The target was the NfeD-like C-terminal domain-containing protein from Cyanobacteriota.

Target sequence: MFIFQNPSDRRAIVEETIRPNHSGRVRFQGSWWFARCMADITIEPGEEVCVVGHQGITLLVEPSLVLTSGKN

Starting antibody Fv, numbered sequentially along each chain: VH: QVQLVQSGAEVKKPGSSVKVSCKASGYNFLYNLTHWVRQAPGQGLEWIGWILLLFDLTEYNEKFKGKATITADESTNTAYMELSSLRSEDTAVYYCARGEGTEYIDYWGQGTLVTVSS VL: DIQMTQSPSTLSASVGDRVTITCRSSQSLLNSYGNNYLEWYQQKPGKAPKLLIYKASTLQSGVPARFSGSGSGTEFTLTISSLQPDDFATYYCFQTESYPRTFGQGTKVEVK

The predicted pose of the binder on its target:
């Protein structure tokens, strides 16, 4: 059973780059955690991610979506 | 401030068991590993295992499976390690220690001496 | 299990000396992401260990700059650039690349 019921409890900030098929590192709930993203993207330090699961003690994260209404 | 305060020294007979406690304060116990490490007299350090309450996970050094049982109580922020079927070679100082999240150990308890003698 | 072997086992030194301690692992500690999962701890008699360095070369907050770590793969070095009285202690390397986590046997740095 996942414990991630409240969206604010899932927030993490990338501290070491998360590359495709590679773990990076995030600051989550005041501590350091290994994290990986299953999507084929790179997430840079300072970016906000959402914890969506885990594999052992490694967090699974996704980028926080930013919807823009801008032209182009 | 981060603290880990362990229960006091124990003197035990062979064949008995002991349960060492480790009370955590000053941090979120749920989100940080708690490790157990032992040091026999005049010897080096040995890693026993850890518990992570967030995911209800434990990991043990195979050498200590069947000897050590690591548990924790979130309501009291206390970790426990029980050693069963004690023998004289189990005589050691037992440390609990905090992982910085799931990474390096940055804070240690004061240690609990367990002495096993007939 | 990854065996960790430190050298020397005992080292006699004077205040002001440059001290070098080595740690060799039986398997690479370099993970697939380019990090070396090797830590250095200091322990004084009757006291719990204290973290000095993690990821082979990252100095823990509050640790004096005279401590440094280097190395990669299977060979690692802890260096104290100018030994101070507070540095007489036993030093342990610790690998966290694989289970079980394992310590080196320790290096005692004692007064000459």
């Amino acid at each position: 059973m996942f414990i991630f019921q409240n969206p604010s409890d899932r927030r993490a900030i990338v501290e070491e780059t998360i590359r495709p098929n590679h773990s990076g590192r995030v600051r989550f709930q005041g501590s350091w955690w290994f994290a990986r993203c299953m999507a084929d993207i790179t997430i840079e330090p300072g970016e906000e991610v959402c914890v969506v699961g885990h594999q052992g003690i490694t967090l699974l994260v996704e980028p926080s979506l930013v919807l823009t209404s801008g032209k182009n | 401030q981060v603290q880990l305060v362990q229960s006091g020294a124990e003197v035990k007979k062979p064949g008995s068991s002991v349960k060492v406690s480790c009370k955590a304060s000053g941090y979120n116990f749920l989100y940080n590993l708690t490790h157990w490490v032992r040091q026999a007299p005049g010897q080096g350090l040995e890693w026993i295992g850890w518990i992570l309450l967030l995911f209800d996970l434990t990991e043990y050094n195979e050498k200590f499976k069947g000897k050590a049982t690591i548990t924790a109580d979130e309501s009291t922020n206390t970790a426990y390690m029980e050693l069963s079927s004690l023998r004289s070679e189990d005589t050691a100082v037992y440390y609990c220690a905090r992982g910085e999240g799931t990474e390096y150990i940055d804070y240690w308890g004061q240690g609990t001496l367990v002495t096993v003698s007939s | 299990d990854i065996q960790m072997t430190q050298s020397p086992s005992t080292l006699s030194a004077s205040v002001g000396d440059r001290v070098t301690i080595t740690c060799r692992s039986s398997q690479s500690l370099l993970n697939s992401y380019g990090n070396n999962y090797l830590e250095w701890y200091q322990q004084k008699p009757g006291k719990a260990p204290k973290l000095l360095i993690y990821k082979a070369s990252t100095l823990q907050s509050g640790v004096p700059a005279r401590f440094s770590g280097s190395g990669s793969g299977t060979e690692f070095t802890l260096t104290i650039s100018s030994l101070q009285p507070d540095d007489f202690a036993t030093y342990y390397c610790f690998q966290t690349e694989s289970y079980p986590r394992t310590f080196g046997q320790g290096t005692k740095v004692e007064v000459k």

All structures and binding effects described here were computed, and none was measured.

The first mutant combined VH G101R with VL Y33K. VH G101, in CDR-H3, only grazed the target's S31, W32 and W33, while VL Y33, in CDR-L1, packed on target H22 and S23 and hydrogen-bonded to the S23 backbone. In the prediction, this variant looked like a worse binder than the starting design, which remained the current lead. It could not be placed reliably on the target, so its contacts were unknown. Arginine may have needed more room than the glycine site offered, but the two swaps could not be judged separately.

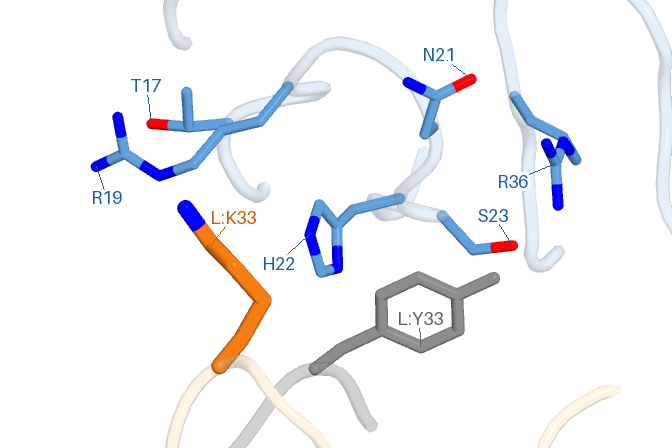
VL Y33K, overlaid on the earlier design's pose near target R19, H22 and S23, with the old side chain gray, the new one orange and target residues blue. Throughout, dashed lines are the polar contacts of just the one model drawn; only those that persist from model to model count as bonds in the text.

VH E103M changed a CDR-H3 glutamate that formed a salt bridge with target R25 and packed on R25, W32 and F34. The modelled interaction with the target benefited, and this mutant became the current lead. Methionine kept the packing on all three residues, although the salt bridge was gone, as was a hydrogen bond from VH N32 to target S31. A flexible, nonpolar side chain probably suited the two aromatic rings better than a carboxylate, which is costly to strip of water.

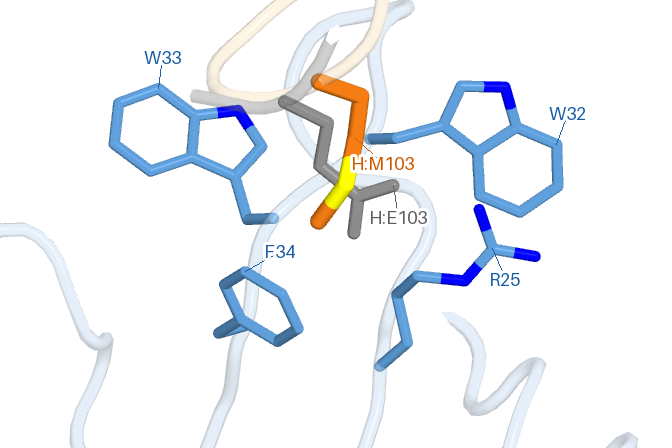
VH E103M beside target R25, W32, W33 and F34.

VH L54S shortened a CDR-H2 leucine that rested on target W33. In comparison to the current lead, the binder carrying it showed a predicted loss of affinity and was dropped. Serine made only glancing contact with target I3 and W33, and was likely too small and polar to cover this hydrophobic surface.

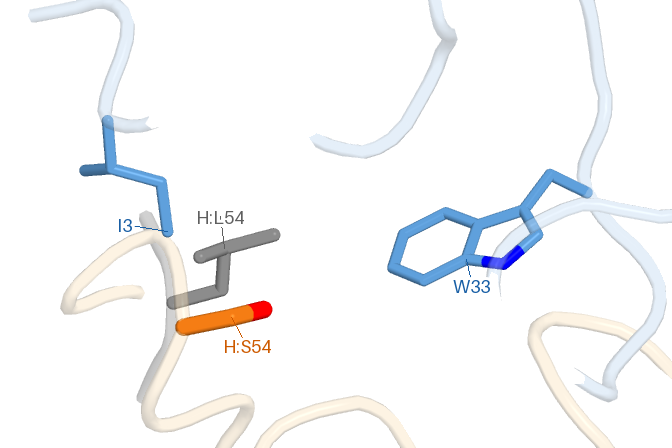
VH L54S with target I3 and W33.

The next mutant paired VH G101Y with VL Y99Q. The glycine lay at the edge of contact with target S31, W32 and W33, and the CDR-L3 tyrosine just brushed target I57. By the model's reckoning, the variant was a far weaker binder than the current lead, and no dependable pose emerged. A glycine with few contacts can still matter by letting a loop fit closely, and a tyrosine ring may have prevented that. The VL swap could also have contributed.

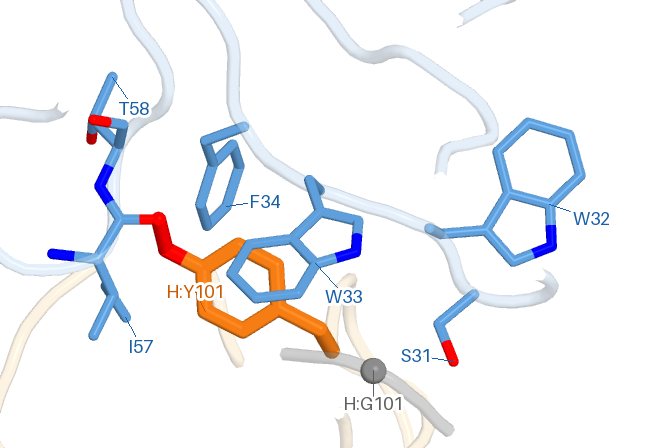
VH G101Y among target S31, W32, W33, F34 and I57.

VH L57Y and VH E100L were then made together. L57, in CDR-H2, packed on target G56 and I57, while E100, in CDR-H3, formed a salt bridge with target R27 and lay against S31 and W32. With these swaps, predicted affinity fell, and neither was kept. The tyrosine packed only on target I57 and the leucine only on W32, though VH N32 regained its hydrogen bond to target S31. Losing the salt bridge was a plausible cause, but packing had also thinned at both sites.

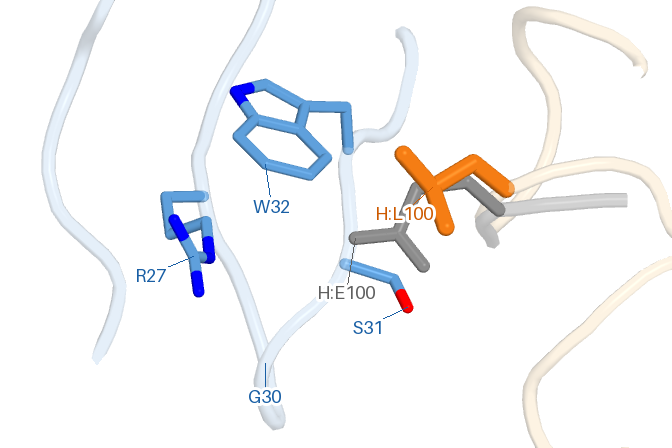
VH E100L near target R27, S31 and W32.

VH F55L replaced a CDR-H2 ring that touched target I3, W33, H54, I57 and L59. The variant looked like a worse binder than the current lead in the model, which found no convincing placement for it. Leucine preserved the hydrophobic character, so the result suggested that this patch also needed the size or flat shape of phenylalanine.

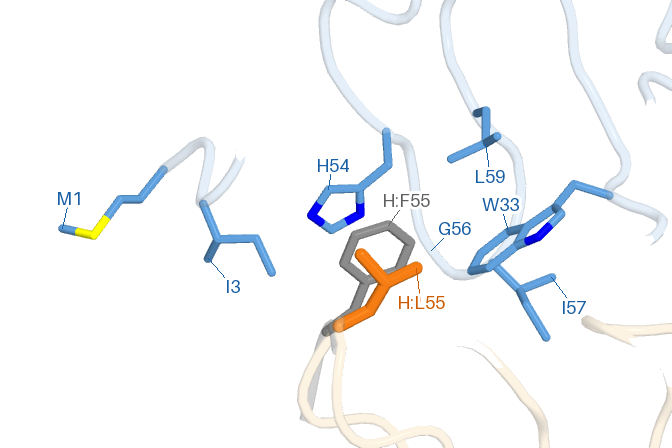
VH F55L facing target I3, W33, H54, I57 and L59.

Another mutant joined VH L57I to VH G101N. The leucine sat against target G56 and I57, and the glycine skimmed target S31, W32 and W33. The computed interaction suffered, leaving the current lead unchanged. Isoleucine packed only on target G56. Asparagine packed on target W32 and W33 and hydrogen-bonded to the W32 backbone, but neighbouring VH T102 lost its own backbone hydrogen bond with W32 and its packing on W33. The new contacts may have displaced more useful ones, although the isoleucine's share in the outcome was unknown.

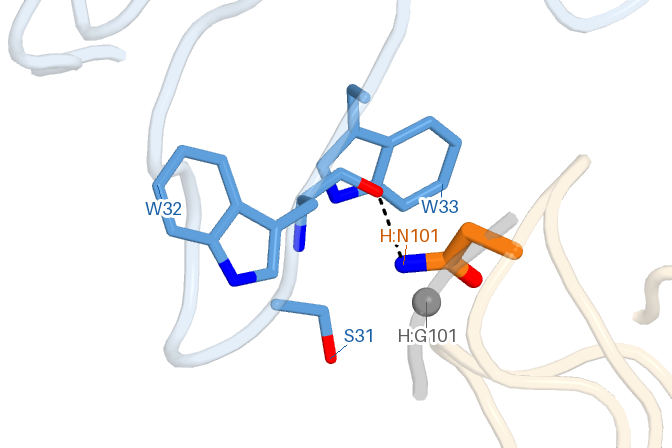
VH G101N alongside target S31, W32 and W33.

VH N32H came together with VH L57E. N32, in CDR-H1, had only marginal contact with target S31, and L57 packed on target G56 and I57. Compared with the current lead, this binder showed a predicted gain in affinity, and both swaps were carried forward. Histidine still hardly reached S31, and glutamate packed on the same residues as leucine had. The contacts therefore did not explain the gain, and neither swap could be credited alone.

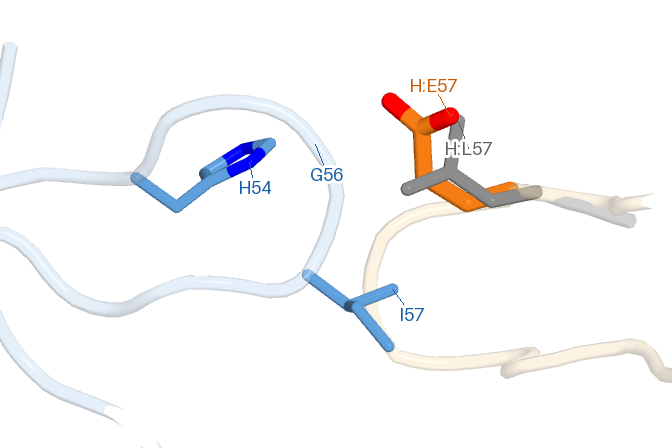
VH L57E next to target H54, G56 and I57.

VH Y31W enlarged a CDR-H1 residue that packed on target F4, Q29 and W33 and made a hydrogen bond to target S31 through its backbone. The model rated the variant a far weaker binder than the current lead. Tryptophan kept the same packing partners, but the hydrogen bond disappeared and VH L54 lost its packing on target F4. The larger ring probably fitted only by shifting the backbone and its neighbours.

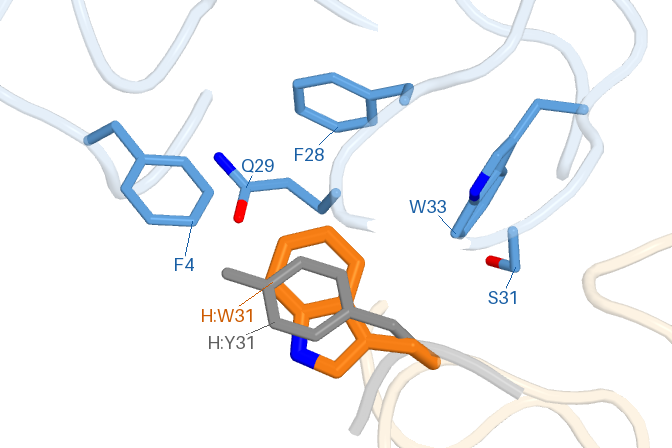
VH Y31W with target F4, Q29, S31 and W33.

VL Y33P removed a tyrosine that, in the current lead, packed on target R19 and H22. With this swap, predicted affinity stayed about where it was, and the change was not adopted. Proline scarcely reached target R19. Elsewhere, VH T102 gained a hydrogen bond to the backbone of target F34, while VL N35 lost one to target E16. These changes may have offset each other, or the tyrosine may have contributed little.

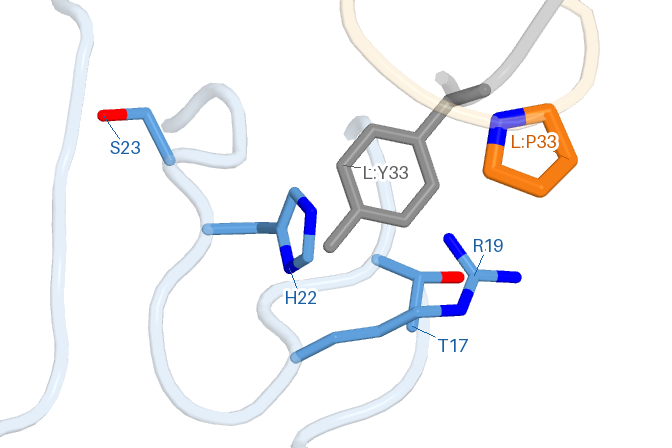
VL Y33P near target R19, H22 and S23.

VL Y33L put leucine in place of the same tyrosine lying on target R19 and H22. In the model, the variant looked like neither a better nor a worse binder than the current lead, which was retained. Leucine packed on R19 alone, and VH Y31 picked up contact with target F28. Together with the proline result, this suggested that the position did not need an aromatic ring.

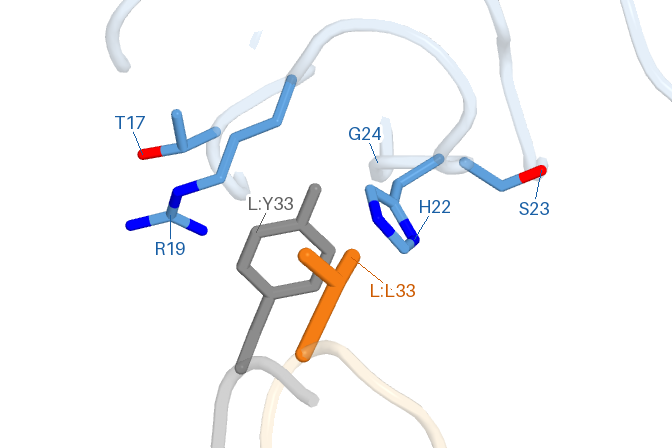
VL Y33L beside target R19, H22 and S23.

The following mutant carried VH T102V and VL Y33N. The CDR-H3 threonine shared a backbone-to-backbone hydrogen bond with target W32, made a further hydrogen bond to that backbone, and packed on target W33 and I57. The tyrosine again lay on target R19 and H22. The predicted interaction benefited, making this the current lead. Valine gave up the extra hydrogen bond but kept the backbone pairing and extended its packing to target F34. Asparagine only brushed target E16 and S23, while adjacent VL S32 gained a hydrogen bond to target H22. Valine is shaped like threonine with a methyl in place of the hydroxyl, which may have suited these nonpolar surroundings, but either swap could have supplied the gain.

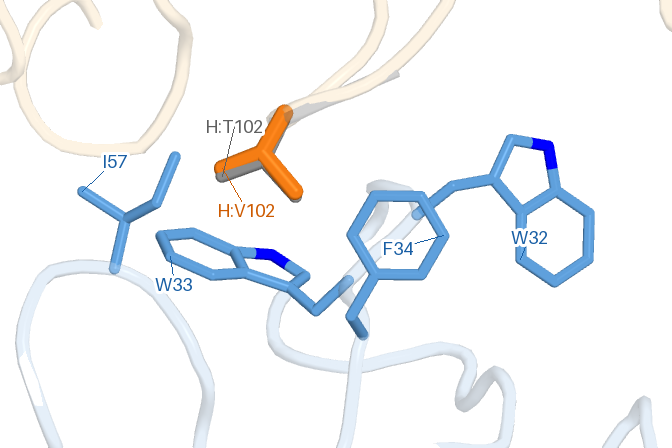
VH T102V against target W32, W33, F34 and I57.

VH Y31W was next combined with VH E100N. Y31 packed on target F4, Q29 and W33 with its backbone bonded to S31, and E100 paired with target R27 and packed on S31 and W32. Relative to the current lead, the binder showed a large predicted loss of affinity and had no trustworthy pose. Neutral asparagine could not form a salt bridge, but the tryptophan had already been damaging alone, so the cost of E100N remained unclear.

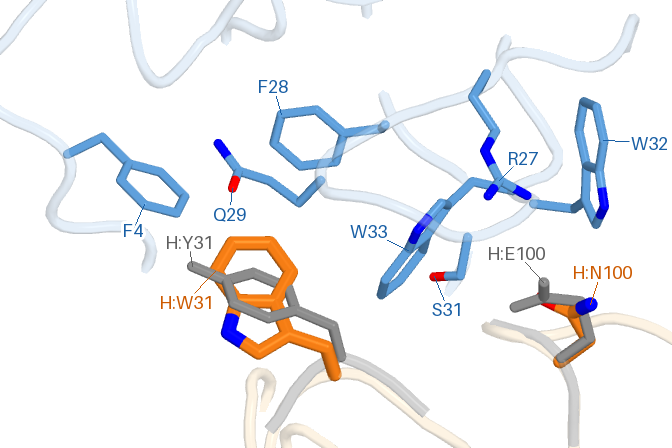
VH Y31W and VH E100N with target F4, R27, Q29, S31, W32 and W33.

VH Y31W was also made by itself on the current lead, where the tyrosine had those same contacts with target F4, Q29, S31 and W33. By the model's reckoning, it was again a far weaker binder. The packing partners stayed, the backbone hydrogen bond to S31 vanished once more, and this time VH V102 lost its packing on target F34. The repeat across two backgrounds supported the idea that tryptophan was too bulky for this site.

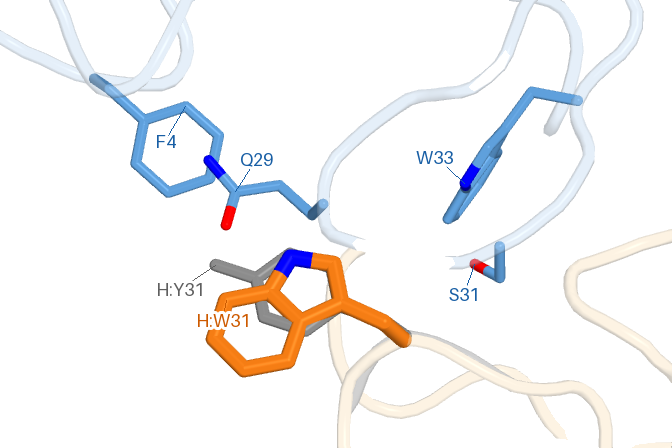
VH Y31W among target F4, Q29, S31 and W33.

VH F55Q exchanged the ring lying on target W33, H54, I57 and L59 for a polar amide. With it, predicted affinity fell steeply, and the model could not settle on a pose. Glutamine lacked the aromatic face, as leucine had, and was also a poor chemical match for a mostly nonpolar patch, which probably added to the loss.

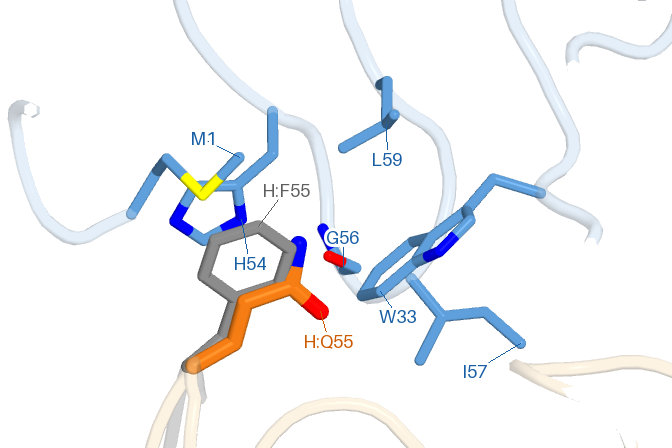
VH F55Q near target W33, H54, I57 and L59.

VH M103R was paired with VL N33H. The methionine packed on target R25, W32, W33 and F34, whereas the asparagine made only faint contact with target E16 and S23. The variant looked like a far worse binder than the current lead in the prediction, and its position on the target was uncertain. Arginine would have brought a positive charge next to target R25 and the aromatic cluster, a likely mismatch, though an effect of the histidine could not be excluded.

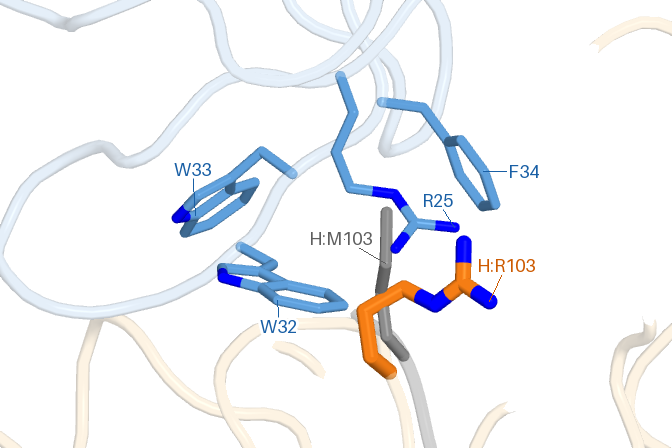
VH M103R beside target R25, W32, W33 and F34.

The best design overall carried VH N32H, L57E, T102V and E103M, plus VL Y33N. It had a confidently modelled interface and was predicted to bind far better than the starting Fv.

Final sequence: VH: QVQLVQSGAEVKKPGSSVKVSCKASGYNFLYHLTHWVRQAPGQGLEWIGWILLLFDETEYNEKFKGKATITADESTNTAYMELSSLRSEDTAVYYCARGEGVMYIDYWGQGTLVTVSS VL: DIQMTQSPSTLSASVGDRVTITCRSSQSLLNSNGNNYLEWYQQKPGKAPKLLIYKASTLQSGVPARFSGSGSGTEFTLTISSLQPDDFATYYCFQTESYPRTFGQGTKVEVK

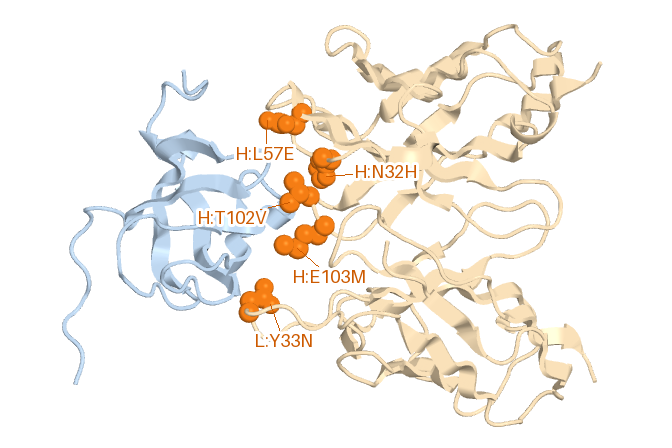
The whole final complex, with the target pale blue, the binder pale orange and the side chains that differ from the start shown as orange spheres.

For this target, the predictions favored close, largely nonpolar packing around its W32, W33, F34 and I57. In CDR-H2, that meant phenylalanine at VH 55 and leucine at VH 54, alongside the untested W50 and L52. In CDR-H3, it meant methionine at VH 103, the only gain traced to a single swap, and a residue such as valine at VH 102 that kept the backbone pairing with target W32. Tyrosine fitted VH 31, where its backbone bonded to target S31. The favored design also retained polar links from VH E100 to target R27, VH Y104 to target W32, and VL N35 and K55 to target E16, though none was tested alone. VL 33 tolerated proline or leucine and carried asparagine in the best design.

The predictions argued most clearly against tryptophan at VH 31, serine at VH 54, and leucine or glutamine at VH 55. More tentatively, because these swaps only came in pairs, they favored keeping glycine at VH 101, preserving the acid at VH 100, and avoiding a positive charge at VH 103.